Notes on designing a minibinder against a YopX domain protein

Consider the chemical problem first. The target is a YopX protein domain-containing protein from Pseudobutyrivibrio, and the site we study lies mostly on its strands and the loops between them. It offers three kinds of surface close together. There is an aromatic patch built from F89, F91 and W115, with Y93 nearby. There are many acidic residues, among them D77, D94, D109, D133 and E53. Between them sit a few basic residues, such as K2, K84 and R110. A binder has to bury greasy side chains against the aromatic patch while placing charges of the correct sign around it, and a side chain that suits one spot may be wrong a short distance away.

Target sequence: MKELLSGRLTTYKGIEYYYWKDNDDNIDIYTWDKNKVDKTFTQISDEDETMYEKRVQLSEIGDIYEFNKLFTYKGSDININTTKQGQYFIFTYDSEIATKLGLKGEPIDRPGVMWYHAIIDKDDKDLEYVGEDRRKISL

Starting design: STLKSVKRLAKINQENKIFRDKLDEIQEIVSLISKGNYEEAKKILEERAKETDPEIFKNSLKTYLTIARNLLEIRKAKKSVFDYLEKLIEELDK

In silico complex, binder last:
Amino acid sequence: MKELLSGRLTTYKGIEYYYWKDNDDNIDIYTWDKNKVDKTFTQISDEDETMYEKRVQLSEIGDIYEFNKLFTYKGSDININTTKQGQYFIFTYDSEIATKLGLKGEPIDRPGVMWYHAIIDKDDKDLEYVGEDRRKISL
Amino acid sequence: STLKSVKRLAKINQENKIFRDKLDEIQEIVSLISKGNYEEAKKILEERAKETDPEIFKNSLKTYLTIARNLLEIRKAKKSVFDYLEKLIEELDK
């Protein structure tokens, strides 16, 4: 079952969902967990997965949180997200961590900023989950 | 434990903010293309490429799309929208 490693969360009727606001200020809650949904949710299927979503009003949801699942890779803090193929994209902007981990670097469109990254398998033995940070955000 | 933990978390949050700000920018361009605002989407990409190095901008954006396509496709953007965006990106150094 697909899970985000970072993003936004809220509650709807006491249940936690991922949160999305489009560029027209429409709010959708969503999940890949079929046990959290009923017939009022819309199913959106792609090649491998079904996502369930529901358009909601701001008045129907609780506080909104930004969250990051925190990982170390070979003992160093790194940022992480998922690829479409179900692998992990690890990254940092820290050249000392990158040298220690052997990460490939490239410049980005911020002057003087290098971005270091690699793709690793989800079950990589050197990857360790160390907790989650949540921070309430204002809209 | 507290000062070290606060500094580690702040660094991780700063790095994720840089990453997420770029995803938000891509999402706005995808939204414009999805609505048929092709010229505005192209204009924004061209202006951003000029603010830095077009080759750097093009290459970094391709890397971001490796991840962003997963998220943006989940948010119902059609494959054709991503295909068009990839075409626009390839044209930036011309």

The binder is a 94-residue helical minibinder. Helix 1 and helix 3 carry most of the contacts, and the loop after helix 3 adds more. In the starting design, F19 on helix 1 and T63, Y64 and I67 on helix 3 cover the aromatic patch, while R8, K11 and K22 on helix 1 pair with target acids. Structures and outcomes alike are computed here, not measured, so every change in binding below is a model's prediction. We take one mutant at a time, always compared with the working design, which at first is the starting design. Before reading each outcome, try to guess it.

The first mutant combines R8N and I74E. R8, near the start of helix 1, forms a salt bridge with the target's D77. I74, in the loop after helix 3, has no lasting contact with the target. Predicted affinity is essentially unchanged, and the working design stays as it is. N8 now only grazes D77, while E74 reaches the target's K2 and forms a salt bridge with it. Perhaps the ionic pair gained offsets the one lost, but the two mutations are not separated.

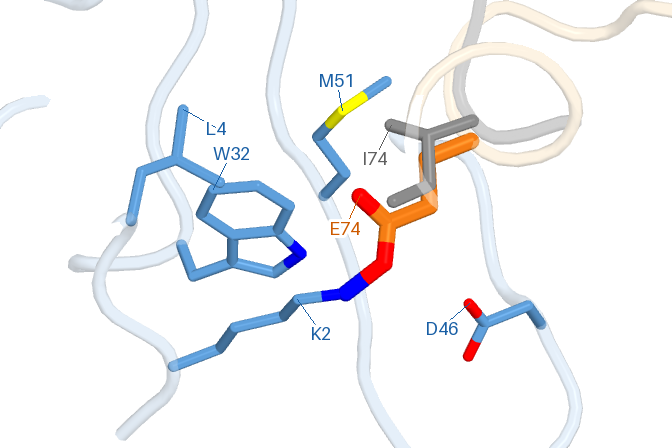
I74E, with the old side chain in gray, the new one in orange and the target's K2, L4, W32, D46 and M51 in blue. Dashes in these pictures mark polar contacts in a single prediction; the discussion ignores those that don't recur across predictions.

Next come I18R and Y64D. I18 sits on helix 1 against the target's Y93 and R110; Y64, on helix 3, lies against W115. The modelled interaction gets much weaker, so this mutant is set aside. R18 keeps its contact with Y93 but loses the one with R110, and D64 has no lasting contact at all. Like charges repel, so an arginine near R110 may be part of the trouble, but so may the loss of an aromatic ring beside W115. The pair cannot tell us which matters more.

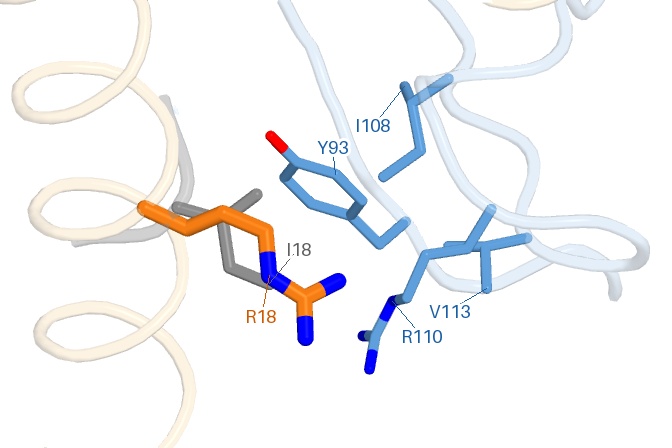
I18R, shown with the target's Y93, I108, R110 and V113.

The third mutant carries N13F and R75K. N13, on helix 1, hydrogen-bonds to the target's N68. R75, in the loop after helix 3, lies against W20 and Y30 and forms salt bridges with D28 and E53. Here predicted affinity decreases sharply, and the starting design remains the working design. The model does not settle on a reliable placement for this mutant, so its new contacts cannot be described, and neither mutation can be singled out.

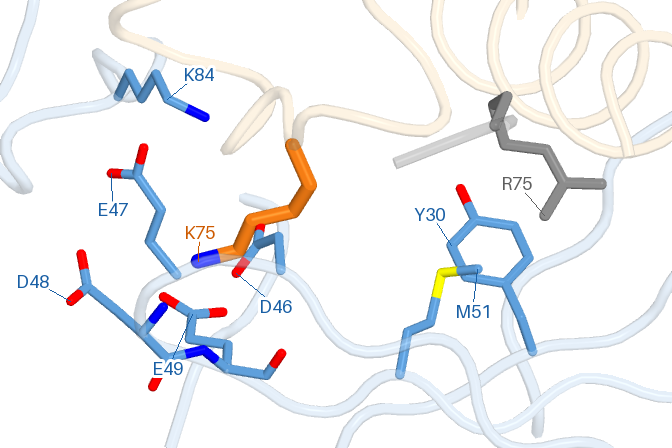
R75K, laid onto the earlier design's pose, with the target's Y30, D46, E47, D48, E49, M51 and K84.

Now return to position 18 with a single mutation, I18E. The isoleucine touches Y93 and R110 of the target. Predicted affinity increases, and this mutant becomes the working design. E18 still lies against Y93 and now forms a salt bridge with R110. A likely reason is simple charge matching: an acid facing a base, where isoleucine could offer only a greasy surface.

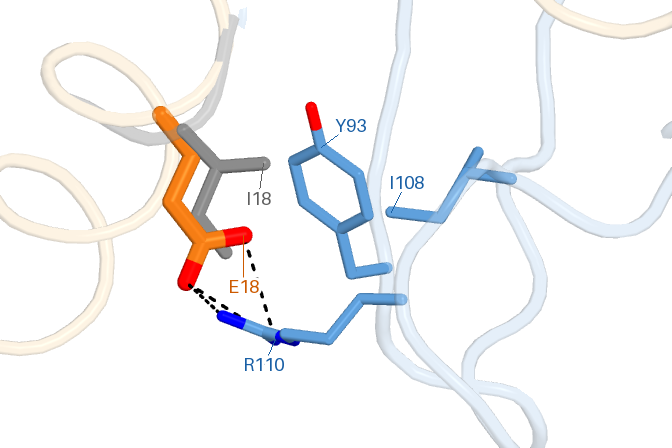
I18E, shown with the target's Y93, I108 and R110.

Y64H and L72P are made together on this new working design. On helix 3, Y64 hydrogen-bonds to the target's Y93 and touches I108 and W115. L72, in the loop that follows, lies against K2, L4, W32 and T82, and its backbone hydrogen-bonds with that of T82. The modelled interaction gets stronger again, and the double mutant is carried forward. H64 keeps I108 and W115 but gives up the hydrogen bond to Y93. P72 keeps K2, L4 and W32 but loses T82. Elsewhere, the binder's S60 gains a hydrogen bond to D109 and E28 gains one to N23. At the mutated positions themselves the contacts do not explain the gain, and credit cannot be divided between the two.

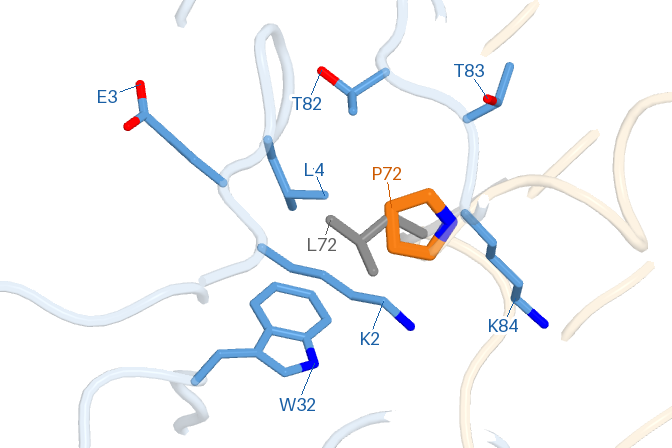
L72P, shown with the target's K2, E3, L4, W32, T82, T83 and K84.

L32V and R75Q form the next pair. L32, on helix 1, has no lasting contact with the target. In the working design R75 lies against W20, Y30 and M51 and forms a salt bridge with E53. Predicted affinity falls steeply, and the mutant is dropped. V32 just reaches N23, and Q75 has only slight contact with D46 and K84. Glutamine is neutral, so it cannot replace the ionic pair with E53; that is a plausible cause, though L32V has not been ruled out.

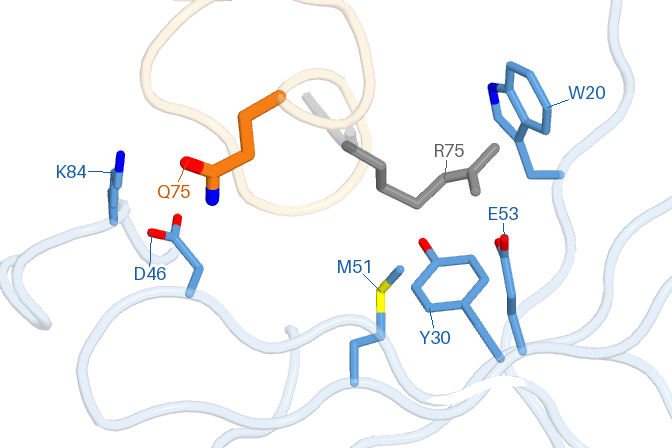
R75Q, in the mutant that also carries L32V, with the target's W20, Y30, D46, M51, E53 and K84.

The same R75Q is then paired with E18I. E18 touches Y93 and forms its salt bridge with R110; R75 has the contacts just described. The modelled interaction is plainly weaker, and the working design is kept. I18 lies against Y93 and R110, much as it did in the starting design, and the binder's D21 now forms a salt bridge with R110. Q75 is left without a lasting partner. The lost charge at position 75 may again be to blame, but this mutant alone does not prove it.

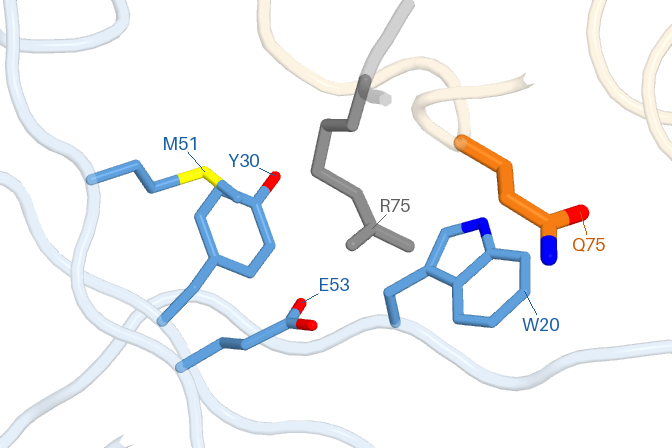
R75Q, in the mutant that also carries E18I, with the target's W20, Y30, M51 and E53.

The following mutant has R75Q alone. The arginine being replaced lies against W20, Y30 and M51 and pairs with E53. Predicted affinity decreases by a large margin, so the arginine stays. Q75 again finds no steady contact, although the neighboring E73 now touches Y30. With no second mutation to confuse matters, the loss belongs to R75Q, and the missing positive charge opposite E53 is the likeliest explanation.

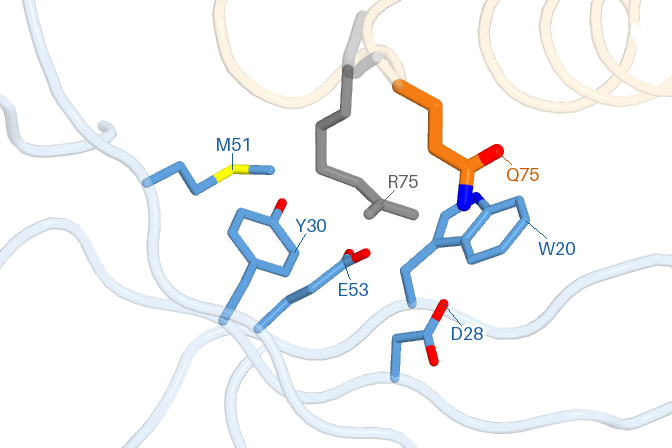
R75Q as a single mutation, shown with the target's W20, D28, Y30, M51 and E53.

What about a large aromatic side chain in that loop? This mutant has R75W together with R8N. R75 has the partners listed above, and R8 forms its salt bridge with D77. The computed result is a much weaker interaction, and nothing is carried forward. N8 keeps hold of D77 through a hydrogen bond. W75 touches K2, W32, D46, E49 and M51, so it is far from idle, yet it has no charge to offer E53. That may be why its many neighbors do not compensate, though R8N is also present.

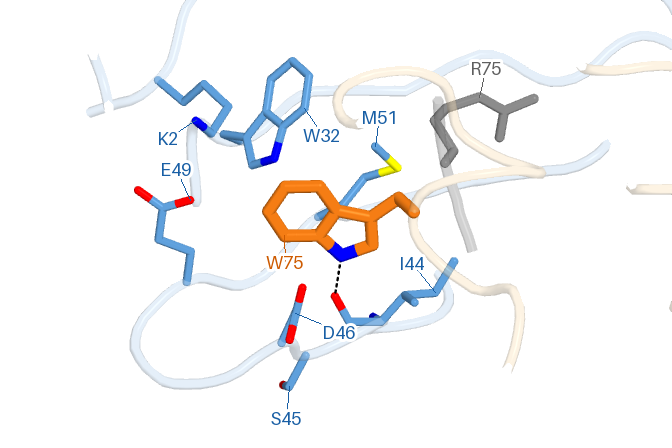
R75W, shown with the target's K2, W32, I44, S45, D46, E49 and M51.

E18I now appears by itself. It removes the glutamate that touches Y93 and pairs with R110. Predicted affinity hardly moves, and the working design keeps its glutamate. I18 lies against both Y93 and R110, while D21, a little further along helix 1, forms a salt bridge with R110. Perhaps that second acid makes up for the lost charge. The worth of a side chain evidently depends on the design around it.

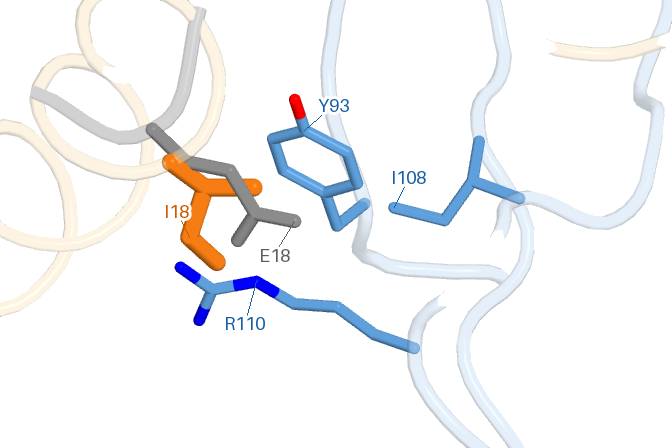
E18I, shown with the target's Y93, I108 and R110.

The next mutant joins F19Y to N70D. F19, on helix 1, lies against F89, F91 and W115, at the heart of the aromatic patch. N70, near the end of helix 3, meets the target through a hydrogen bond between its backbone and that of K84. The modelled interaction weakens greatly, and the mutant is rejected. Y19 keeps F91 but loses F89 and W115, turning instead to N81, with which it hydrogen-bonds. D70 gains a salt bridge with K2 and a hydrogen bond to T82. The added polarity at position 19 may suit this greasy patch poorly, but the pair leaves the cause open.

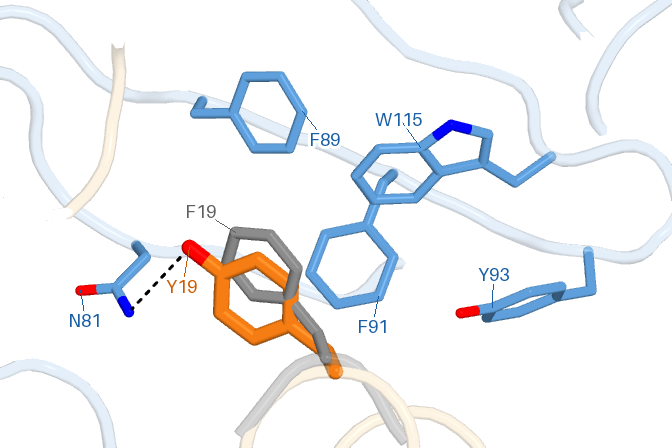
F19Y, shown with the target's N81, F89, F91, Y93 and W115.

N70L tests position 70 by itself. The asparagine's steady link to the target is the backbone hydrogen bond with K84. Predicted affinity stays about where it was, and the working design is unchanged. L70 keeps that same backbone bond. Since the side chain was making no lasting contact, exchanging it probably costs little.

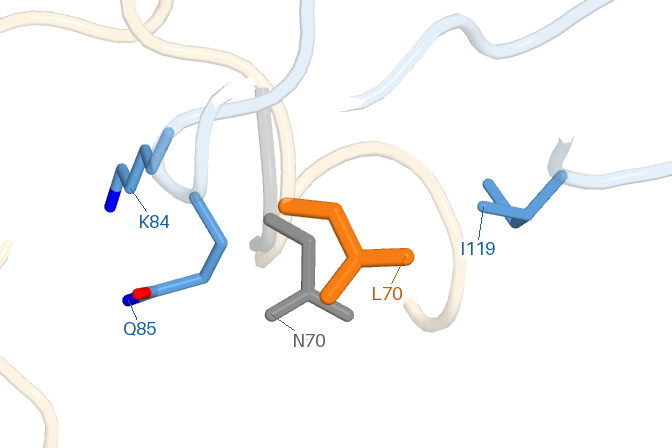
N70L, shown with the target's K84, Q85 and I119.

D21E is a conservative mutation on helix 1, at a residue with no lasting contact in the working design. The model sees no real difference, and D21 is retained. E21 has no steady partner either. The charge is the same and the side chain only slightly longer, so a flat result is unsurprising.

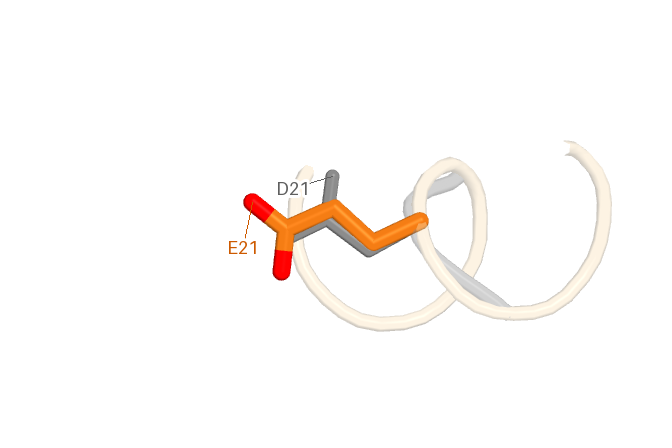
D21E, where no target residue is close enough to be drawn.

T66A, on helix 3, also changes a residue without a lasting target contact. Once more predicted affinity is level, and the threonine stays. A66 touches nothing steadily, and the only change of note is that E15 no longer lies against T92. The side chain at 66 seems to matter little to the interface.

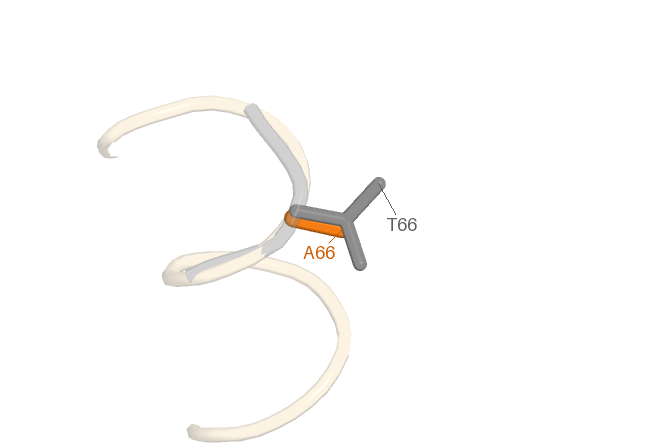
T66A, where no target residue is close enough to be drawn.

L9F enlarges a greasy residue on helix 1 that lies against the target's L70 and D133. The modelled interaction becomes weaker, and leucine is kept. F9 touches the same two residues, and its neighbors R8 and I12 even gain contacts, with V130 and L70. The contacts therefore do not account for the loss; the bulk of the ring may simply fit less well.

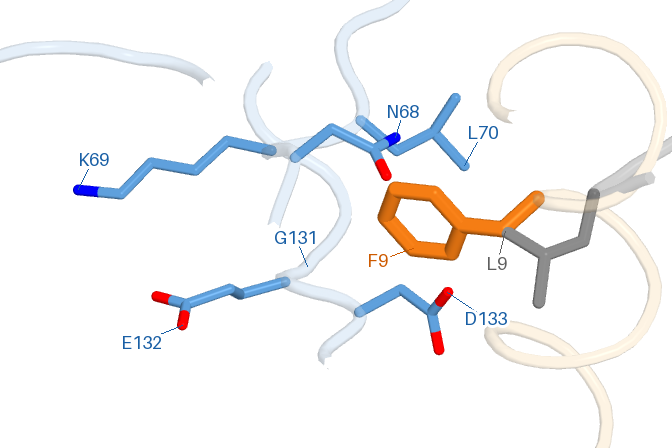
L9F, shown with the target's N68, K69, L70, G131, E132 and D133.

Two tyrosines arrive together in I12Y and F57Y. I12, on helix 1, lies against D77 and I78, while F57, on helix 3, makes only slight contact with D109. Predicted affinity drops heavily, and the working design holds. Y12 gains contacts with L70 and N79, and its side chain hydrogen-bonds to the backbone of F71 and I78. Y57 settles more firmly against D109. Yet E15 loses its contacts with T92 and its hydrogen bond to the backbone of Y93. The larger side chain at 12 may disturb its neighbors, but F57Y could contribute too.

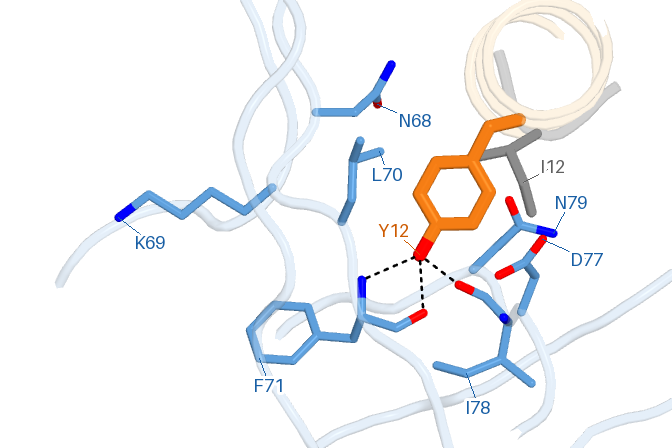
I12Y, shown with the target's N68, K69, L70, F71, D77, I78 and N79.

The last mutant pairs N13Y with L71W. In the working design N13 hydrogen-bonds to N68, D133 and R135, and L71, in the loop after helix 3, lies against N81 and T83. The modelled interaction is much weaker, and the mutant is not adopted. Y13 hydrogen-bonds to E66 and still touches R135, but the bonds to N68 and D133 are gone. W71 has only a faint contact with Y30. Both new side chains are much bulkier than the old ones, which may be the problem, but their effects cannot be separated.

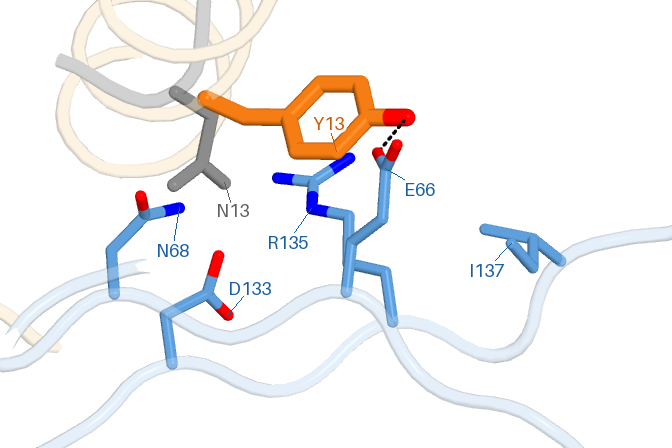
N13Y, shown with the target's E66, N68, D133, R135 and I137.

The best design is thus the starting design with I18E, Y64H and L72P, and its predicted affinity is much higher than that of the start.

Final design: STLKSVKRLAKINQENKEFRDKLDEIQEIVSLISKGNYEEAKKILEERAKETDPEIFKNSLKTHLTIARNLPEIRKAKKSVFDYLEKLIEELDK

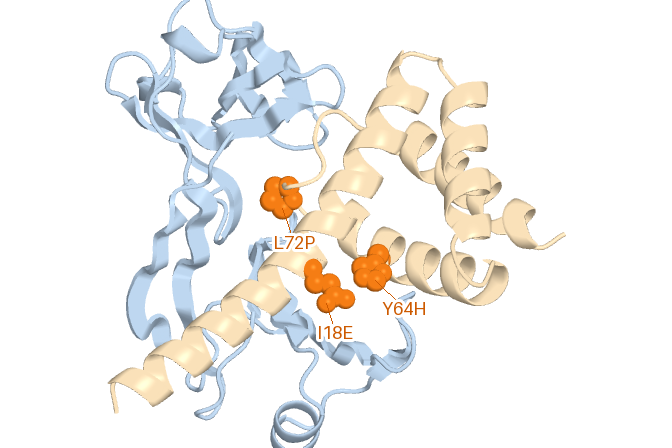
The whole final complex, with the target in pale blue, the binder in pale orange and the side chains that differ from the start as orange spheres.

What, then, does this target want from a binder, as far as the predictions go? The clearest preference is for arginine at position 75, where it can pair with E53 and lie against W20, Y30 and M51. Glutamine alone costs a great deal; tryptophan and lysine also did badly, though each came with another mutation. Avoid giving up the positive charge here.

Position 18 faces R110 and Y93. Glutamate improved the starting design, yet isoleucine did about as well in the later one, so an acid is a good first choice but not a strict requirement. Arginine is best avoided, with the caution that it was tried only alongside Y64D.

On helix 1, the predictions favor compact side chains at 9, 12 and 13: leucine, isoleucine and a small polar asparagine. Phenylalanine at 9 is unfavorable by itself, while the evidence against larger residues at 12 and 13 comes only from double mutants. Phenylalanine at 19 suits the patch of F89, F91 and W115, and tyrosine there looks risky, again from a pair. Histidine at 64 and proline at 72 are favored together, with their shares unknown. Leucine at 71 is worth keeping, since tryptophan was tried only in a failing pair.

Other positions are more forgiving. Conservative changes at 21 and 66 make little difference, as does leucine at 70. The salt bridge from position 8 to D77 remains unresolved, because R8N never appeared alone. The general lesson is that more contacts do not guarantee a better prediction: match charge first, keep the greasy core greasy, and add bulk with care.